# A nanobody against an IS200-like transposase domain

A tryptophan, flanked by an aspartate and a proline, marks the site examined here on a bacterial transposase IS200-like domain-containing protein. The binder is a 123-residue nanobody.

Target sequence: MHYHLVGACFEHEPVIGQSPERIAAFTSILLNHLVEHGGTSPPAAWCVLPNHYHLLIRTGAIKALTRHLGLLHGRLSREWNLEDDQAGRKVWHRVSDRGNRSGDHYWVTMNYIHHNPVHHGYVDSWTDWPFTSAHGFLEEVGRERAARIWREFPVKNYGKGWDDQ

Starting nanobody: EVQLLESGGGEVQPGGSLRLSCAASGFSVLWRAMSWYRQAPGKQREWVSTIDFEGDTDYAESVKGRFTISRDNAKNTLYLQMSSLRAEDTAVYYCARGRGLYSPRDEEYYSVWGQGTLVTVKP

The two are predicted to dock like this:
Amino acid sequence: MHYHLVGACFEHEPVIGQSPERIAAFTSILLNHLVEHGGTSPPAAWCVLPNHYHLLIRTGAIKALTRHLGLLHGRLSREWNLEDDQAGRKVWHRVSDRGNRSGDHYWVTMNYIHHNPVHHGYVDSWTDWPFTSAHGFLEEVGRERAARIWREFPVKNYGKGWDDQ
Amino acid sequence: EVQLLESGGGEVQPGGSLRLSCAASGFSVLWRAMSWYRQAPGKQREWVSTIDFEGDTDYAESVKGRFTISRDNAKNTLYLQMSSLRAEDTAVYYCARGRGLYSPRDEEYYSVWGQGTLVTVKP
């Protein structure tokens, strides 16, 4: 089953994005961590922002994955708090997850993740954000198919009615 | 509610110095290419300097060694330190936000502009 995972900084503080160097290093650390602990597949989509990150990932062991992300968050909190001279700072909220129950949920979630830097106003076009799977997605499916997916699975539908059943 | 507000313009003698400021709201200057442009009377607006999200800077040949672009992420403000000013530096100076983390020099790649601040270098 595919899950949408969100790791968010406490009170939306841009601790991940303290510097361009930190967000780039964190992106590499996160993706490598998922290779080691994220199950059998790389994430289908991902995006790292200054105060949170998104993953769309296939796993049979969602609780184990979220536990491993929690351990990563704890380690990085200690390192970043030392670097920032912020002893005792709370860096992370608890990881949240939502299972995708259909192909429509999967594609809406993918579009939502790839559009997130535009939604938050960091860039005007989703391909201008470097800490994202969007570039690989576009290369894999091509511009025409990506545009069709964008139109067929609007991000405005994300989460609407998914829990009413 | 994205806005850019320039300040710090004024009159100076040749060889003088000024620091222009551009206060940004509604976005972070860290995550955008930011530029200064200028427009002298009767001339087209011309590129002066750019700083990108990695902190790499670039300058028009006419200002290299005299002008320094910088930013203060905590104040969300872009700066242009101008030194050794000359009469040909007289212009309205504009702050501009790029469409992404990097931007070409051409004006079409800048989506938000300030109102401008006038710099006059007296003869």
């Amino acid at each position: 089953m595919h899950y949408h995972l969100v790791g968010a900084c406490f009170e939306h503080e841009p601790v991940i994005g303290q510097s361009p160097e930190r967000i780039a290093a964190f992106t590499s650390i996160l993706l490598n961590h998922l290779v080691e602990h994220g199950g059998t597949s790389p994430p289908a989509a991902w995006c790292v922002l200054p105060n949170h990150y998104h993953l769309l990932i296939r796993t049979g062991a969602i609780k184990a994955l979220t536990r491993h992300l929690g351990l990563l968050h704890g380690r990085l909190s200690r390192e970043w708090n030392l670097e920032d001279d912020q002893a005792g700072r709370k860096v992370w909220h608890r990881v949240s997850d939502r299972g995708n129950r259909s192909g429509d949920h999967y594609w809406v979630t993918m579009n939502y993740i790839h559009h997130n830097p535009v939604h938050h106003g960091y860039v005007d076009s989703w391909t201008d954000w470097p800490f994202t799977s969007a570039h690989g997605f576009l290369e894999e499916v091509g511009r025409e198919r990506a545009a069709r997916i964008w139109r067929e699975f609007p991000v405005k539908n994300y989460g609407k009615g998914w829990d009413d059943q | 509610e994205v806005q850019l507000l320039e300040s710090g313009g004024g009159e100076v003698q040749p060889g003088g110095s000024l620091r222009l400021s551009c206060a940004a709201s509604g976005f972070s200057v860290l995550w955008r290419a930011m530029s200064w442009y200028r427009q002298a009377p009767g001339k087209q607006r011309e590129w002066v300097s750019t700083i990108d999200f990695e902190g790499d800077t670039d300058y028009a040949e006419s200002v290299k060694g005299r002008f320094t672009i910088s930013r203060d992420n905590a104040k969300n403000t872009l700066y242009l330190q101008m030194s050794s000013l000359r009469a040909e530096d007289t212009a309205v100076y504009y702050c501009a936000r790029g469409r992404g983390l990097y931007s070409p020099r051409d004006e079409e790649y800048y989506s938000v502009w300030g109102q401008g601040t006038l710099v006059t270098v007296k003869p």

All structures and binding outcomes are computational estimates, and none has been measured. Numbering runs sequentially along each chain and follows no antibody scheme. Residues belong to the binder unless assigned to the target. Each mutant is built on the working design, the best so far.

## L101V

Leu101 sits in CDR3, with unknown contacts because the starting nanobody cannot be placed reliably. The L101V form is predicted to grip the target far more tightly and becomes the working design. Val101 rests against target Trp129 and Pro130, where a shorter, beta-branched side chain probably fits better than leucine.

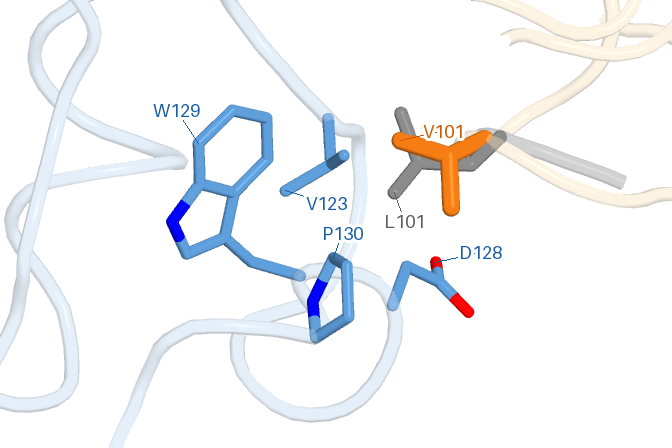
L101V near target Val123, Asp128, Trp129 and Pro130, with the old side chain gray, the new one orange and target residues blue. Dashes in these pictures mark polar contacts in a single prediction; a bond that most other predictions lack is treated as absent in the text.

## L30R, F53Y and P104S

Leu30 in CDR1 touches target Pro20, Phe53 in CDR2 meets target Pro20, Pro130 and Phe131, and Pro104 in CDR3 has no lasting contact. Predicted affinity is higher, so all three mutations carry forward. Arg30 hydrogen-bonds to the backbone of target Gly17 and Gln18, Tyr53 keeps the same partners, and Ser104 stays free. The new bonds may help, but no mutation is isolated.

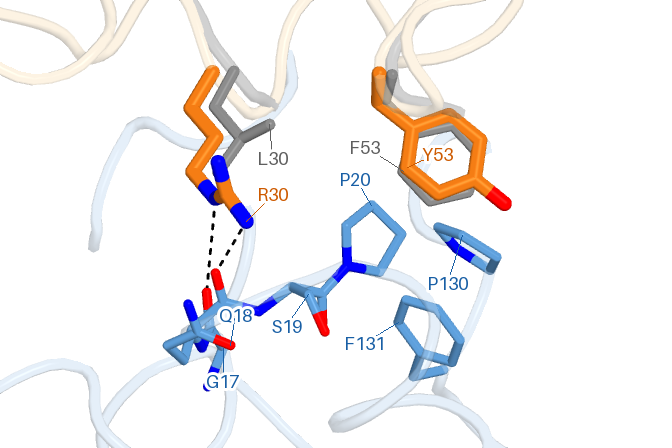
F53Y and L30R near target Gly17, Gln18, Pro20, Pro130 and Phe131.

## S103A

Ser103 in CDR3 has no regular target partner. Versus the working design, S103A is modelled to bind about equally well and is not kept. Alanine also finds no partner, suggesting that the hydroxyl is dispensable.

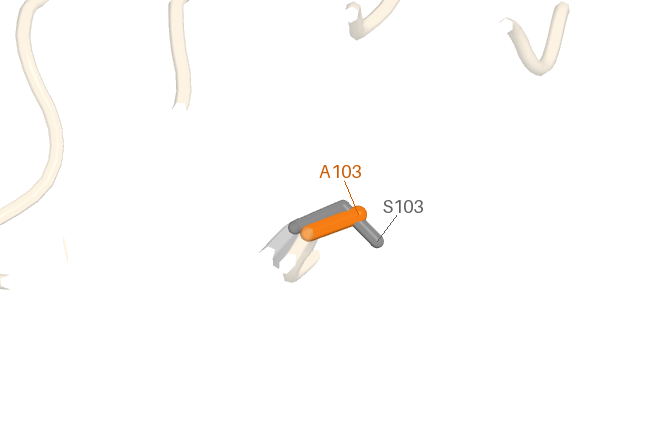
S103A, with no target residue close enough to draw.

## G100L, V101A and Y102A

In CDR3, Gly100 grazes target Val123 and Asp128, Val101 meets target Trp129 and Pro130, and Tyr102 leans on that proline. Computed affinity falls steeply, and the mutant is dropped. No reliable complex emerges. Leucine may crowd the loop while the alanines remove packing surface, though these effects cannot be separated.

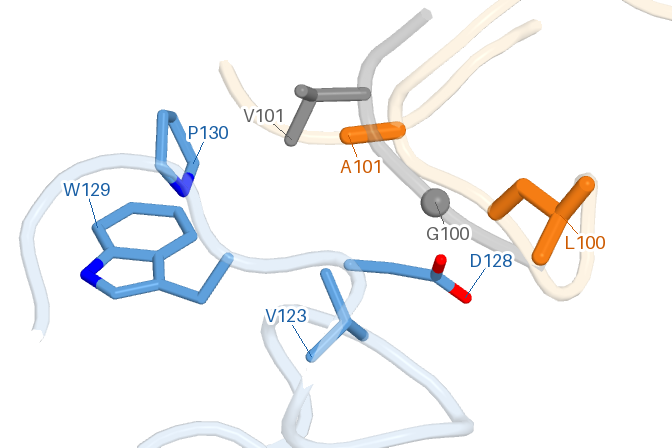
V101A and G100L near target Val123, Asp128, Trp129 and Pro130.

## D58E

Asp58 in CDR2 makes no consistent target contact. In the prediction, D58E looks like a wash, so aspartate stays. Glutamate carries the same charge, and its extra reach gains no partner.

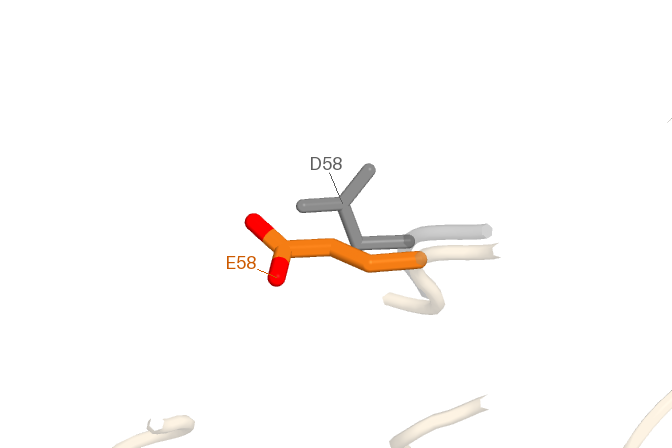
D58E, with no target residue in drawing range.

## G98A

Gly98 in CDR3 lacks a stable target contact. After G98A, the binder is expected to show roughly the same affinity, and glycine stays. The added methyl gains no contact but appears tolerated.

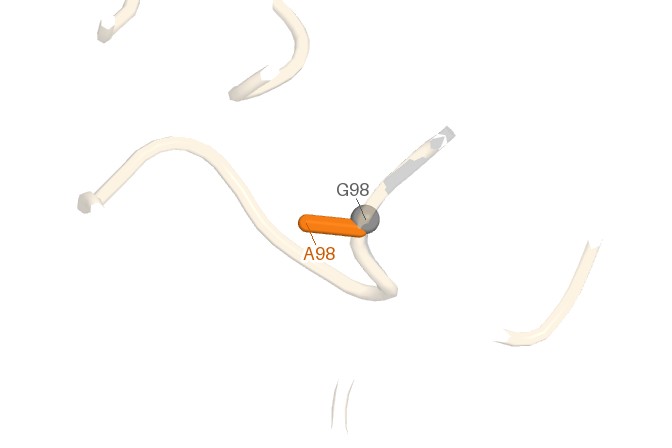
G98A, with no target residue near enough to show.

## W31H, R32M and V101F

In CDR1, Trp31 nestles among target Gly17, Pro20, Ile23, Pro50, Tyr122 and Trp129. Its neighbor Arg32 hydrogen-bonds to the backbone of target Gly121 and Tyr122, lies against target Val123, and forms a salt bridge with target Asp124. Val101 covers target Trp129 and Pro130.

This form is predicted to grip far less tightly and is discarded. It has no dependable placement. Histidine may underfill the hydrophobic patch, methionine cannot form the salt bridge, and phenylalanine may be too bulky. Any of these could contribute.

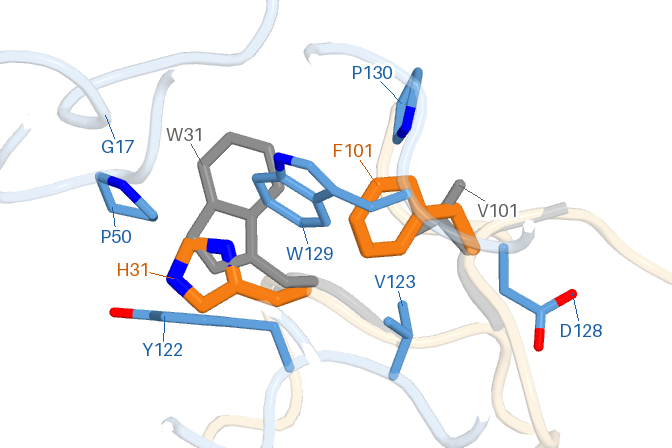
W31H and V101F, overlaid on the working design's pose, near target Gly17, Pro50, Tyr122, Trp129 and Pro130.

## S28P, R30L, T57I and S103A

Arg30 bonds to the backbone of target Gly17 and Gln18, while Ser28 (CDR1), Thr57 (CDR2) and Ser103 have no regular partners. Computed affinity is similar, and the working design stands. Pro28 now touches target Tyr122, Leu30 returns to target Pro20, and the other two stay free. Either the new packing offsets the lost hydrogen bonds, or those bonds matter little.

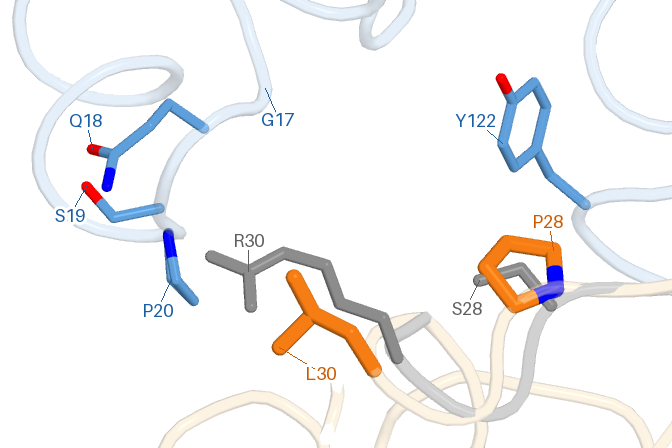
R30L and S28P near target Gly17, Gln18, Pro20 and Tyr122.

## E54I, R99Y, G100K and Y102V

Glu54 in CDR2 brushes target Pro20. Arg99 in CDR3 lies against two target aspartates, sharing a backbone hydrogen bond with Asp124 and a salt bridge with Asp128. Gly100 skims target Val123 and Asp128, and Tyr102 touches target Pro130.

Versus the working design, this mutant is modelled to bind much worse and is set aside. Its position is unresolved. Losing the salt bridge or crowding position 100 are plausible causes.

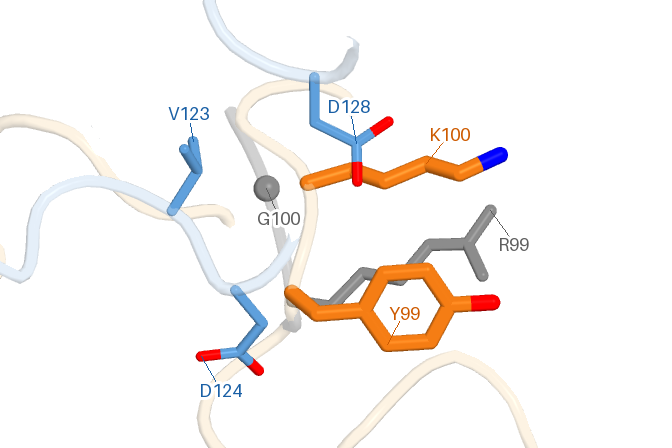
R99Y and G100K near target Val123, Asp124 and Asp128.

## R32H

Arg32 engages the target loop from Gly121 to Asp124. For R32H, predicted affinity falls sharply, so arginine stays. This mutation alone leaves no trustworthy complex. Histidine, shorter and mostly neutral, probably cannot replace the backbone bonds and salt bridge.

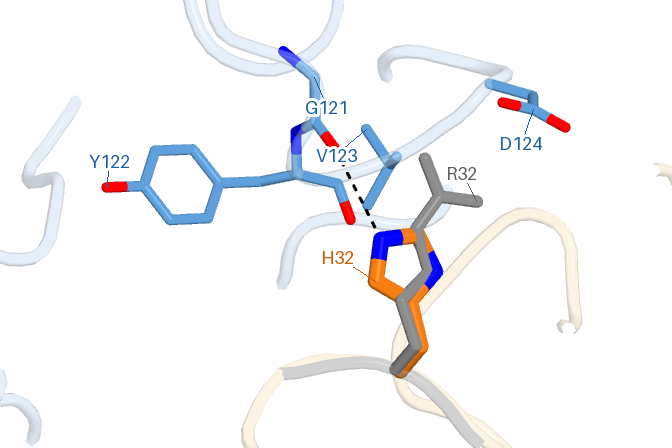
R32H near target Gly121, Tyr122, Val123 and Asp124.

## S28T, D56I and T57I

Ser28 and the CDR2 residues Asp56 and Thr57 make no persistent target contacts. As modelled, the mutant looks like a wash and is not adopted. The replacements remain unengaged, and Arg30 picks up contact with target Pro20 without evident benefit.

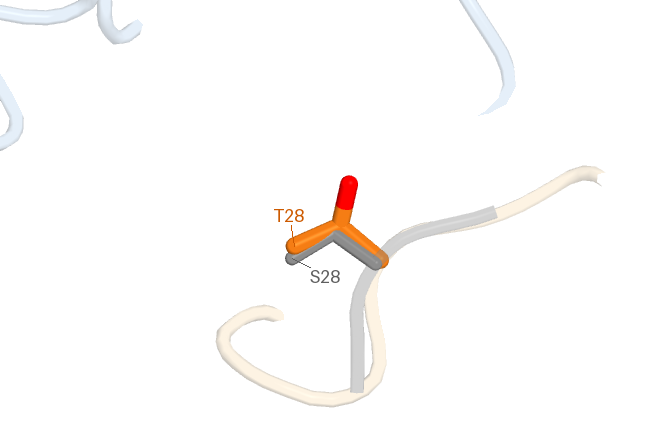
S28T, with no target residue close enough to draw.

## R32K, R99A, V101I and Y102F

Arg32 pairs with target Asp124 and Arg99 with target Asp128, while Val101 and Tyr102 share target Pro130. After these mutations, the binder is expected to show a large loss in affinity, and none is kept. No convincing arrangement remains. Three swaps are conservative, so exact shape may matter, although removing the Arg99 charge could also explain the loss.

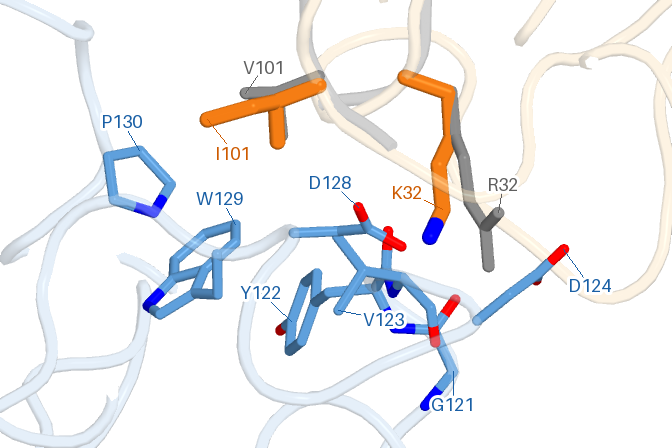
V101I and R32K, overlaid on the working design's pose, near target Tyr122, Asp124, Trp129 and Pro130.

## F27Y, R32K and R99N

Phe27 in CDR1 has no lasting contact, while Arg32 and Arg99 engage target Asp124 and its neighbors. This form is predicted to hold the target far less tightly and is dropped. It cannot be positioned with confidence. The arginine replacements are the likelier causes, since both alter contacting residues.

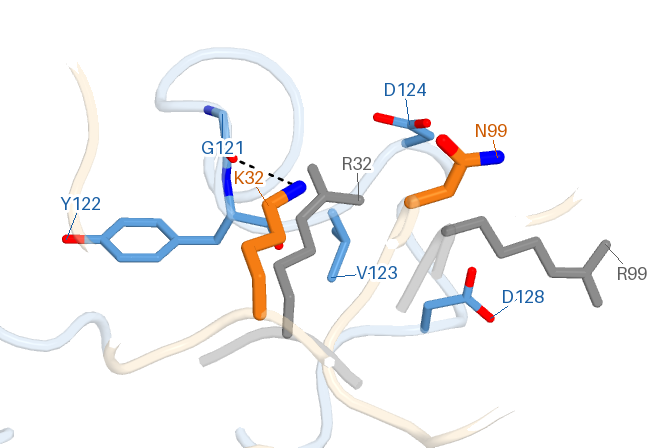
R32K and R99N near target Gly121, Tyr122, Asp124 and Asp128.

## R32K

Arg32 links the backbone of target Gly121 and Tyr122 with target Asp124. With lysine there, computed affinity is far lower, and arginine stays. The complex is unresolved even though the charge survives. Arginine's flat guanidinium group probably donates hydrogen bonds in a geometry that lysine's single amine cannot match.

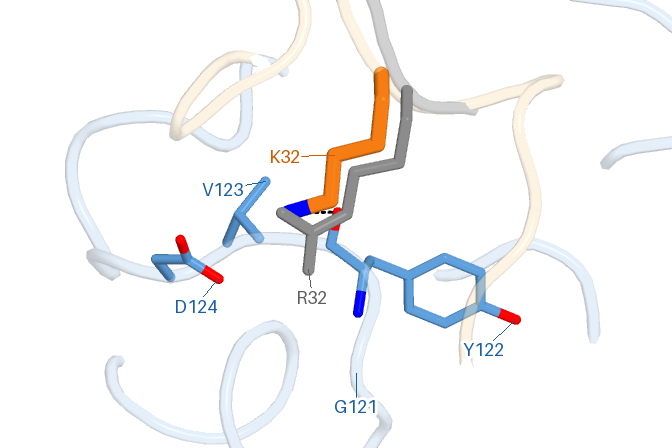
R32K near target Gly121, Tyr122, Val123 and Asp124.

## R30S, R32V, Y53F and R99N

Arg30 bonds to target Gly17 and Gln18, Arg32 and Arg99 pair with the target aspartates, and Tyr53 meets target Pro20, Pro130 and Phe131. Versus the working design, the mutant is predicted to bind far worse and is discarded. No reliable contacts can be read. Losing Arg32 may suffice, given the single mutants there.

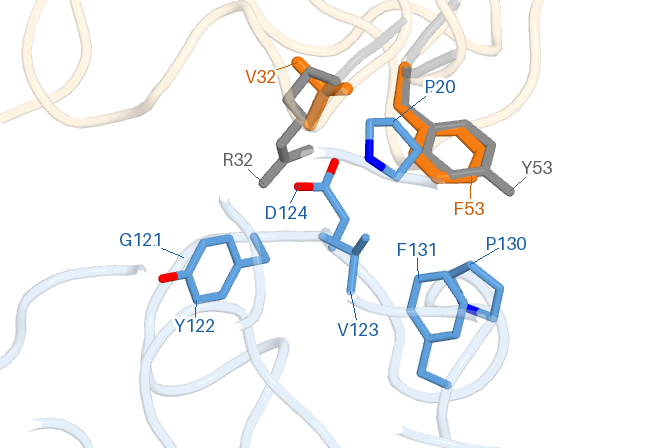
Y53F and R32V, overlaid on the working design's pose, near target Pro20, Tyr122, Asp124, Pro130 and Phe131.

## S28T, D58E, Y102R and S103A

Tyr102 rests on target Pro130, while Ser28, Asp58 and Ser103 lack regular partners. Predicted affinity rises, and all four mutations carry forward. Arg102 only grazes target Pro130, and the others stay free, so contacts do not explain the gain. Arginine might suit the acidic surroundings, including target Asp128, but Y102R is not tested alone.

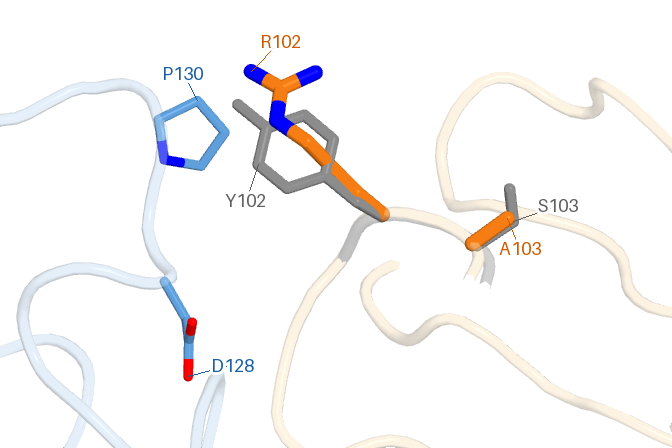
Y102R and S103A near target Asp128 and Pro130.

## The resulting design

The best design overall carries S28T, L30R, F53Y, D58E, L101V, Y102R, S103A and P104S. It is predicted to bind far better than the start, with moderate confidence in the modelled interface.

Final sequence: EVQLLESGGGEVQPGGSLRLSCAASGFTVRWRAMSWYRQAPGKQREWVSTIDYEGDTEYAESVKGRFTISRDNAKNTLYLQMSSLRAEDTAVYYCARGRGVRASRDEEYYSVWGQGTLVTVKP

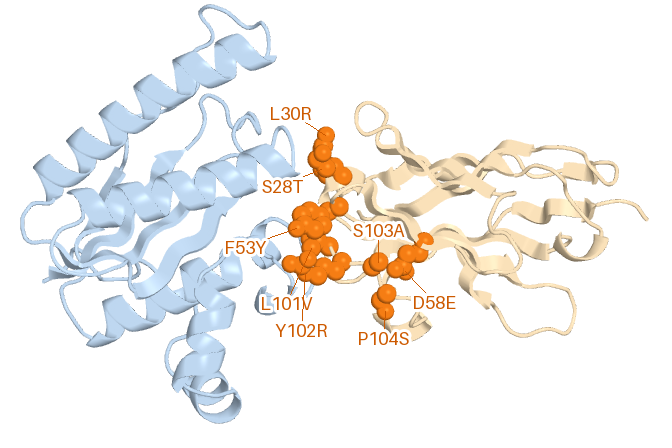
The final complex, with the target pale blue, the binder pale orange and side chains that differ from the start as orange spheres.

## What this target wants

The predictions favor arginine at position 32, bonding to the target backbone and target Asp124. Arg97 adds a salt bridge to that aspartate, Ser111 a hydrogen bond and Arg99 a backbone bond, though none of these three is tested alone.

On the hydrophobic side, they favor compact valine at 101 against target Trp129 and Pro130. The large ring of Trp31 spans a patch including target Ile23, Tyr122 and Trp129, and an aromatic residue at 53 covers target Pro20, Pro130 and Phe131. Position 30 accommodates arginine or leucine, and 102 arginine or tyrosine.

The models argue against histidine or even lysine at 32, and against leucine at 101. Replacing Trp31 or Arg99, or enlarging Gly100, also looks risky, though only combined mutations support this. The changes tried at 28, 56 to 58, 98 and 103 appear tolerated, with no predicted benefit traceable to them.